Interviewer: An arginine sits among the hydrophobic side chains of a helix near the end of our target, riboflavin synthase from Candidatus Acetothermia bacterium. The binder is a nanobody.

The target sequence: MFTGITCEVGTVVAAGAGAITVDVPEGIAPRLRPGGSVAVNGVCLTVRALTGRRFTADVSGETAVRTTLGRLRPGVRVNLELPLRPEDGLDGHIVLGHVDAIGRVEKMVRRETGWEFVFGYPPEYARYLVEKGSIAVDGISLTAFGVTAARFVCAVIPETYENTNLRDRHPGDAVNLEFDILGKYVERMLNVHHD

The starting nanobody: QVQLQESGGGLVQAGGSLRLSCAASGTIFSTIVMGWYRQAPGKEREFVATIILNGRTIYADSVKGRFTISRDNAKNTVYLQMNSLKPEDTAVYYCAVLDPEDDGRRYWGQGTQVTVSS

A model of the two together, with the target as the first chain:
């Protein structure tokens, strides 16, 4: 389980054949363990192996098809987050690391206060996204504005832009989307008869 | 699996208040989504309120403004403060965990009786 707030940036060293190898910041490396979890662009993966400041994780065929992880190449920067511990702070929204859909960067607009990103998303997920609601984009917790049946806008402050993979994004690029837990489960919460 | 223990039920006059508690086993990561449900005699179990680990809440329309759900993450405990109670609120109240990792399946406590006399 993750927050989408405390992302670090790693670099892909190798990708393909059902695995990725990622070079990580020095501060993260001591916290990684074989069998532990790490979110990579919002996808929860299990660390298979560690060598120096690099980890290898398996990427299942389903994950490679349903997320951007199947398209990673050496040299690409990725967002990394380690799992919450019970003693950690609980501010922000809840990110499971279970990507729901691939979205796309449709437009980027520079502003005095940072950036506006316009994202396209599959219309079948429109019921899970509300104005001023939370969404994880490549594992980054953002607030959605201007929500339509197929698009939403996020205001991205300079710190978030510079310290995440968003600085490397261009129009047409794919991103991983995880919709808010309330949006996905509200019907189940209200309807006891489907138990 | 998480174990749930409700307490705080009882008999109260209409217009009165009660506070229900539900203690959960394990860590707060076993109880990301917790809620209260109720079942009156001869009726189906119904939703009352839900709280998520980060403090976000949802209420049934019939209890909005009268009931407040809260949680103490240090104690892994959820509370239901029930004010302005009505005879229609008489039911067995159940604590539940909704597990997003298990397709939103609910896991139930044993229930606590609340009786509101007129």
């Amino acid at each position: 389980m993750f927050t989408g707030i405390t992302c670090e940036v790693g670099t892909v060293v190798a990708a393909g054949a059902g695995a990725i190898t990622v070079d990580v910041p020095e501060g993260i490396a001591p916290r990684l363990r074989p069998g532990g979890s790490v979110a990579v662009n919002g996808v929860c993966l299990t660390v298979r192996a560690l060598t120096g400041r690099r980890f290898t994780a398996d990427v299942s065929g389903e994950t490679a098809v349903r997320t951007t992880l199947g398209r990673l190449r050496p040299g690409v920067r990725v967002n990394l987050e380690l799992p919450l511990r019970p003693e950690d702070g609980l501010d922000g929204h809840i990110v499971l690391g279970h990507v729901d859909a691939i979205g796309r960067v449709e437009k980027m607009v520079r502003r005095e206060t940072g950036w506006e990103f316009v994202f396209g998303y599959p219309p079948e997920y429109a019921r899970y996204l509300v104005e001023k609601g939370s969404i994880a984009v490549d594992g980054i917790s953002l607030t959605a504005f201007g929500v339509t049946a197929a698009r939403f806008v996020c205001a991205v402050i300079p710190e978030t832009y510079e310290n995440t993979n968003l600085r490397d994004r261009h129009p047409g690029d794919a991103v991983n989307l995880e919709f808010d837990i309330l949006g996905k489960y509200v019907e189940r919460m209200l309807n006891v008869h489907h138990d | 699996q998480v174990q749930l223990q409700e307490s705080g039920g009882g008999l109260v006059q209409a217009g009165g208040s009660l506070r229900l508690s539900c203690a959960a086993s394990g860590t707060i990561f076993s109880t990301i989504v917790m809620g209260w449900y109720r079942q009156a005699p001869g009726k189906e179990r119904e939703f009352v309120a839900t709280i998520i680990l980060n403090g976000r809440t949802i209420y049934a329309d019939s209890v909005k403004g009268r009931f407040t759900i809260s949680r103490d993450n240090a104690k892994n405990t959820v509370y239901l403060q029930m004010n302005s109670l009505k005879p229609e609120d008489t039911a067995v109240y159940y604590c539940a965990v909704l597990d997003p990792e298990d397709d939103g399946r609910r896991y139930w406590g044993q229930g606590t009786q609340v009786t509101v006399s007129s």

How does the nanobody meet that arginine?

Designer: Its CDR3 backbone hydrogen bonds to it. This is target Arg188, numbering each chain sequentially rather than by an antibody scheme. Every structure and binding effect here is computed, not measured.

Interviewer: What happens on changing binder asparagine 54 to aspartate?

Designer: Asn54, in CDR2, rests against target Ile94. The modelled interface improves, and this mutant becomes the parent. Aspartate has nearly the same shape and still touches Ile94, so the contacts don't explain the gain.

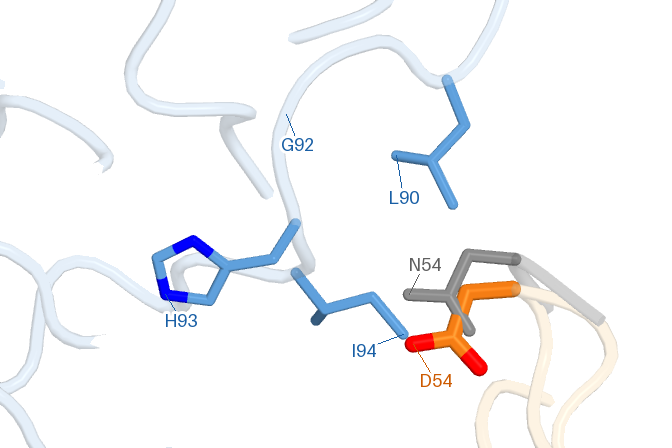
Asparagine 54 to aspartate, with the old side chain gray, the new one orange, and target Leu90, Gly92, His93 and Ile94 blue. The close-ups each come from a single predicted structure, whose polar contacts are dashed; the description keeps to bonds found in a majority of the models.

Interviewer: And leucine 98 to glutamate, in CDR3?

Designer: Leu98 lies against target Tyr185, Arg188 and Met189. The mutant ranks far worse, and the glutamate cannot be placed reliably. Burying a charge against this largely hydrophobic helix probably costs more than the nearby arginine can repay.

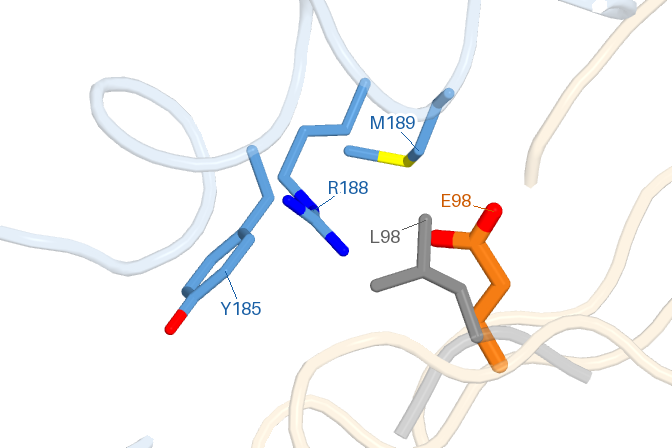
Leucine 98 to glutamate, with target Tyr185, Arg188 and Met189.

Interviewer: What about leucine 98 to isoleucine?

Designer: Replacing that same helix-facing leucine leaves the ranking about level, so the parent stays. Isoleucine touches Arg188 and Met189 but not Tyr185. Binder Phe47 picks up Met189, while binder Asp103 loses its backbone hydrogen bond to Arg188. Hydrophobic character seems to matter more here than exact branching.

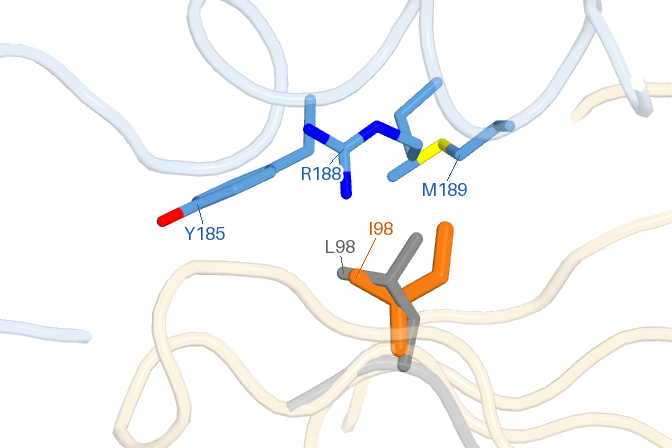
Leucine 98 to isoleucine, beside target Tyr185, Arg188 and Met189.

Interviewer: How does glutamate 101 to aspartate fare?

Designer: Glu101, in CDR3, hydrogen bonds to target His98. The modelled interaction is essentially unchanged. The shorter acid touches His98 without that bond, suggesting the bond itself contributes little.

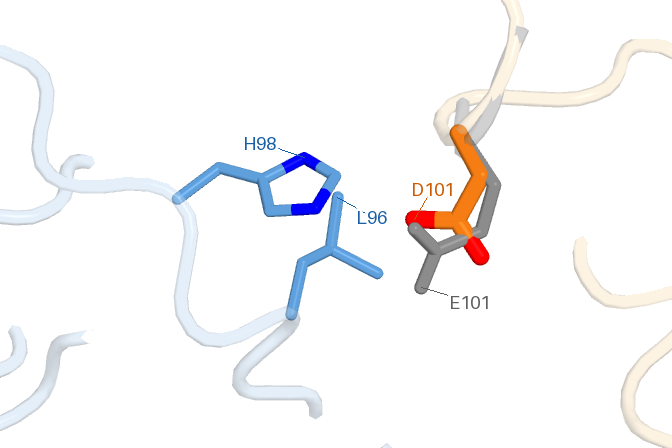
Glutamate 101 to aspartate, near target Leu96 and His98.

Interviewer: In CDR1, what does isoleucine 32 to glutamate do?

Designer: Ile32 sits against target Met1 and Ile94. This mutant is expected to be a weaker binder. Glutamate reaches both residues, and Ile94 even gains contact with binder Leu53 and a hydrogen bond from its backbone to binder Asp54. The likely cost is stripping water from a carboxylate beside nonpolar side chains.

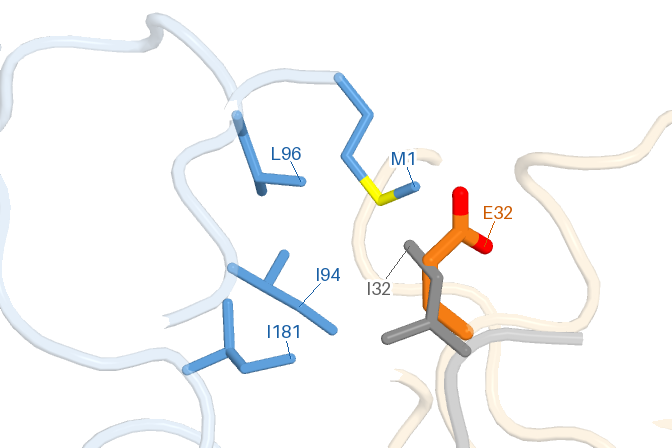
Isoleucine 32 to glutamate, with target Met1, Ile94, Leu96 and Ile181.

Interviewer: And glycine 104 to alanine?

Designer: Gly104, in CDR3, hydrogen bonds through its backbone to target Arg188. The mutant ranks alongside the parent. Alanine keeps the bond and adds contact with Tyr185 and Arg188, so there appears to be room for a methyl group but little reward.

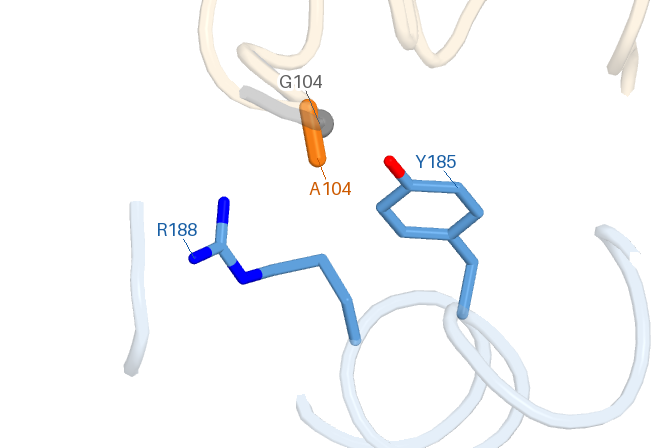
Glycine 104 to alanine, beside target Tyr185 and Arg188.

Interviewer: What comes of arginine 106 to serine?

Designer: This CDR3 arginine hydrogen bonds to the target backbone at Arg188, Asn191 and Val192, and forms a salt bridge with Asp195. The modelled interface deteriorates sharply. Serine only grazes Arg188, binder Glu44 loses its hydrogen bond to target His193, and binder Leu98 loses touch with Arg188. Serine is presumably too short to hold the target's tail.

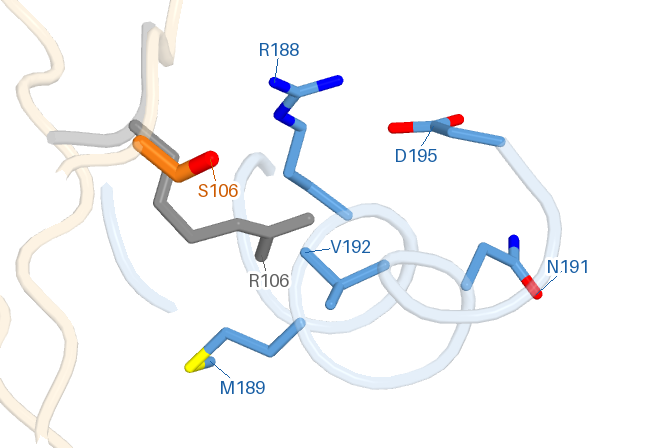
Arginine 106 to serine, with target Arg188, Asn191, Val192 and Asp195.

Interviewer: How about glycine 104 to glutamate?

Designer: The parent's glycine offers just its backbone bond to Arg188. With glutamate, the modelled interaction gets weaker. That bond survives, joined by a salt bridge to Arg188 and a hydrogen bond to Tyr185. However, binder Leu98 loses Met189, and binder Glu101 and Asp103 lose their hydrogen bonds. Unlike alanine, the larger, charged side chain may unsettle the rest of the loop.

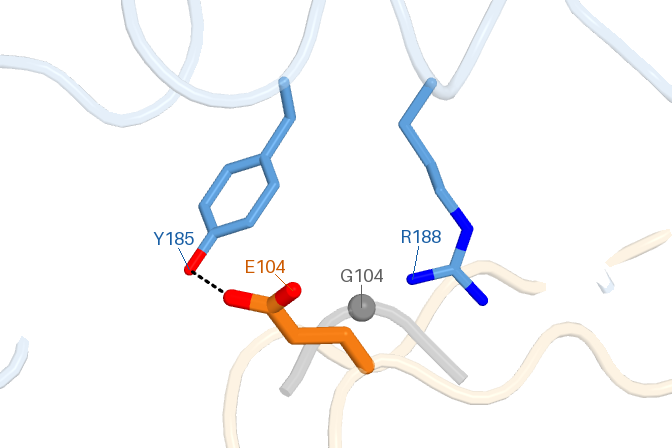
Glycine 104 to glutamate, beside target Tyr185 and Arg188.

Interviewer: What about phenylalanine 29 to tyrosine?

Designer: Phe29, in CDR1, nestles among target Met1, Leu84, Arg85 and Pro86. Predicted binding holds steady. Tyrosine keeps those neighbours and adds a hydrogen bond to the Arg85 backbone, which may merely replace one with water.

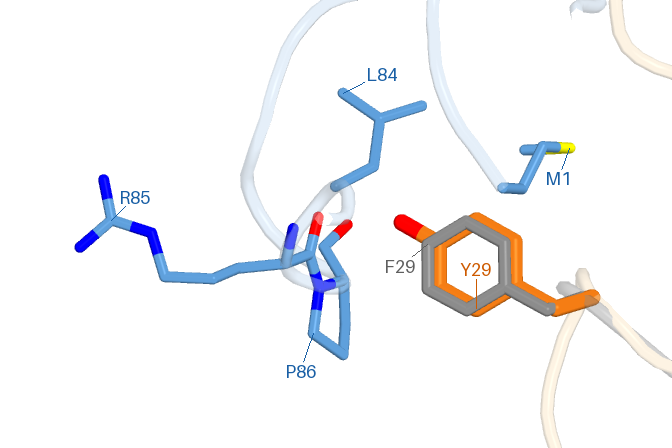
Phenylalanine 29 to tyrosine, among target Met1, Leu84, Arg85 and Pro86.

Interviewer: And arginine 106 to tyrosine?

Designer: This again removes the arginine linking to the target backbone and Asp195. The mutant ranks about the same as the parent. Tyrosine lies against target Arg188 and Val192, while binder Leu98 loses Met189. Given the serine result, I infer that a large side chain matters here, and that ring packing can stand in for polar bonds.

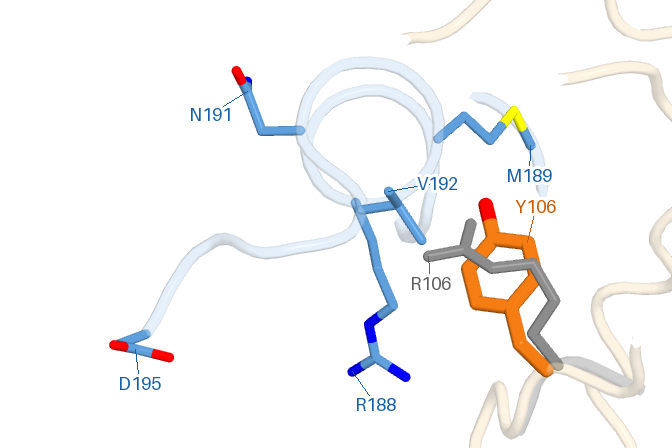
Arginine 106 to tyrosine, with target Arg188, Asn191, Val192 and Asp195.

Interviewer: Next door, what does arginine 105 to tyrosine do?

Designer: Arg105 only brushes target Arg188. The mutant ranks worse. Tyrosine gains contact with target Met189, so the contacts offer no clear reason for the drop.

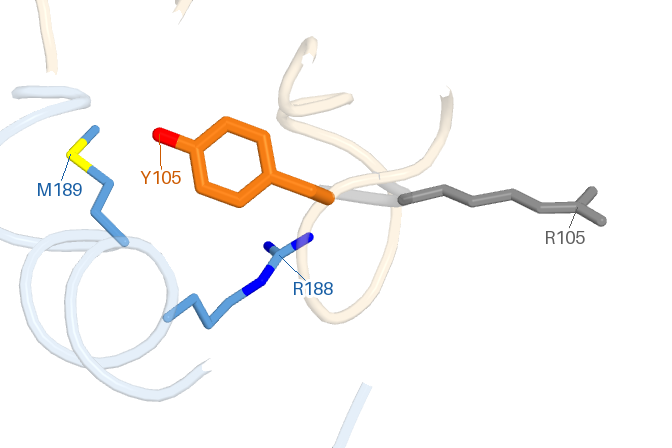
Arginine 105 to tyrosine near target Arg188 and Met189, with the old binder overlaid on the new pose.

Interviewer: How does arginine 56 to lysine turn out?

Designer: Arg56, in CDR2, forms a salt bridge with target Asp180 and leans on Leu182. The modelled interface is about as good as before. Lysine keeps the bridge but not the Leu182 contact. Nearby packing shifts, and binder Asp54 comes close to the similarly charged Asp180. Either positive side chain seems able to serve.

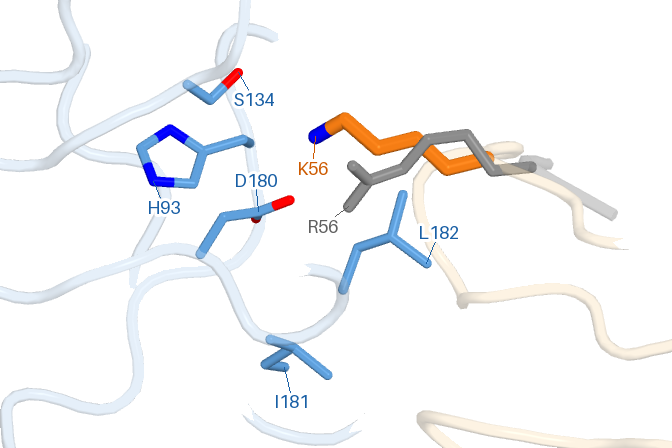
Arginine 56 to lysine, near target Asp180, Ile181 and Leu182.

Interviewer: What about proline 100 to leucine?

Designer: In the parent, which still carries only the Asp54 substitution, this CDR3 proline touches target Leu96 and Tyr185. The modelled interaction gets stronger, and the mutant becomes the new parent. Leucine keeps both contacts and also reaches Ile181, although binder Leu98 loses Tyr185. It probably fills this hydrophobic patch more completely.

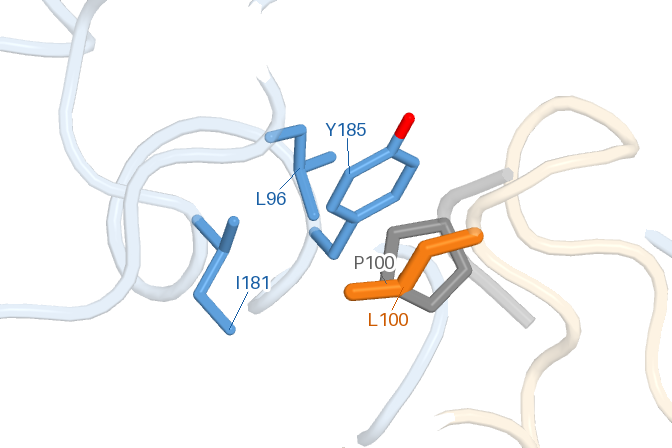
Proline 100 to leucine, with target Leu96, Ile181 and Tyr185.

Interviewer: And leucine 100 to methionine?

Designer: Leu100 spans target Leu96, Ile181 and Tyr185. A weaker binder is expected from the swap. Methionine misses Ile181, binder Glu101 loses its hydrogen bond to His98, and binder Glu44 no longer rests against His193. Being hydrophobic is apparently not enough, and leucine's branched shape may fit better.

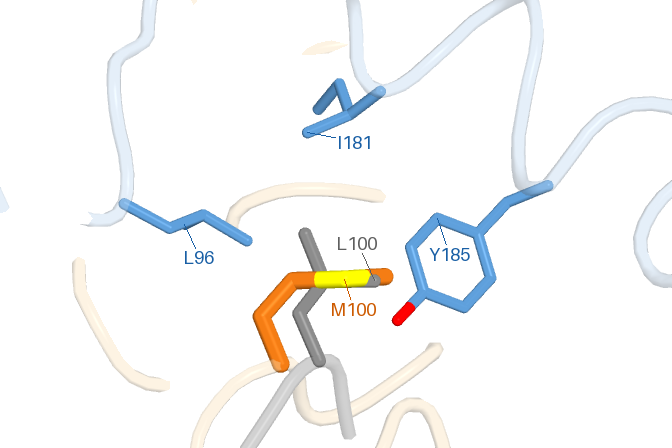
Leucine 100 to methionine, beside target Leu96, Ile181 and Tyr185.

Interviewer: What happens with leucine 100 to aspartate?

Designer: With that leucine taken off the same patch, the modelled interface deteriorates greatly. Aspartate touches Leu96 and hydrogen bonds to target His98 and Tyr185, but misses Ile181. Binder Leu98 regains Tyr185, while Glu44 and Glu101 suffer the same losses as with methionine. The new bonds probably cannot pay for a charge in such oily surroundings.

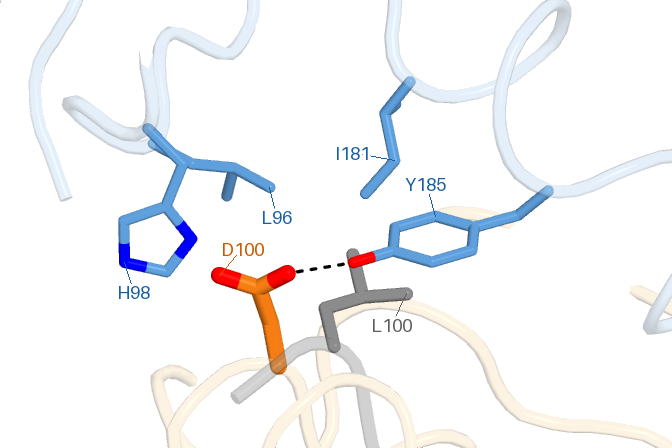
Leucine 100 to aspartate, with target Leu96, His98, Ile181 and Tyr185.

Interviewer: Which design ranks best overall?

Designer: The one combining asparagine 54 to aspartate with proline 100 to leucine. It ranks far better than the starting nanobody, and confidence in its predicted interface is moderate.

Its sequence: QVQLQESGGGLVQAGGSLRLSCAASGTIFSTIVMGWYRQAPGKEREFVATIILDGRTIYADSVKGRFTISRDNAKNTVYLQMNSLKPEDTAVYYCAVLDLEDDGRRYWGQGTQVTVSS

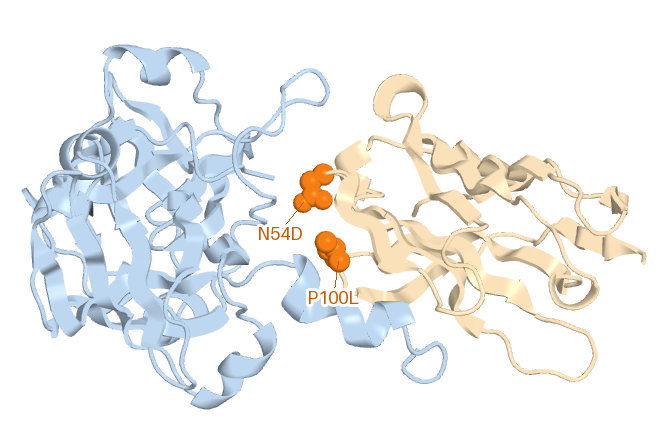
The final complex, with the target pale blue, the binder pale orange, and the substituted Asp54 and Leu100 side chains as orange spheres.

Interviewer: So what does this target want from a binder?

Designer: The predictions favor hydrophobic cover for its helix and neighbouring loops: leucine at binder position 100 against Leu96, Ile181 and Tyr185, leucine or isoleucine at 98, and isoleucine at 32 against Met1 and Ile94. Phenylalanine and tyrosine both suit position 29. Position 106 calls for a large side chain, arginine or tyrosine, that reaches the target's tail. Aspartate is preferred to asparagine at 54, while either acid serves at 101, and arginine or lysine at 56 pairs with target Asp180.

They favor keeping 104 small and 105 as arginine, and avoiding serine at 106, methionine at 100, and acidic side chains at 32, 98, 100 and 104. On this surface, extra hydrogen bonds alone do not make a stronger predicted binder.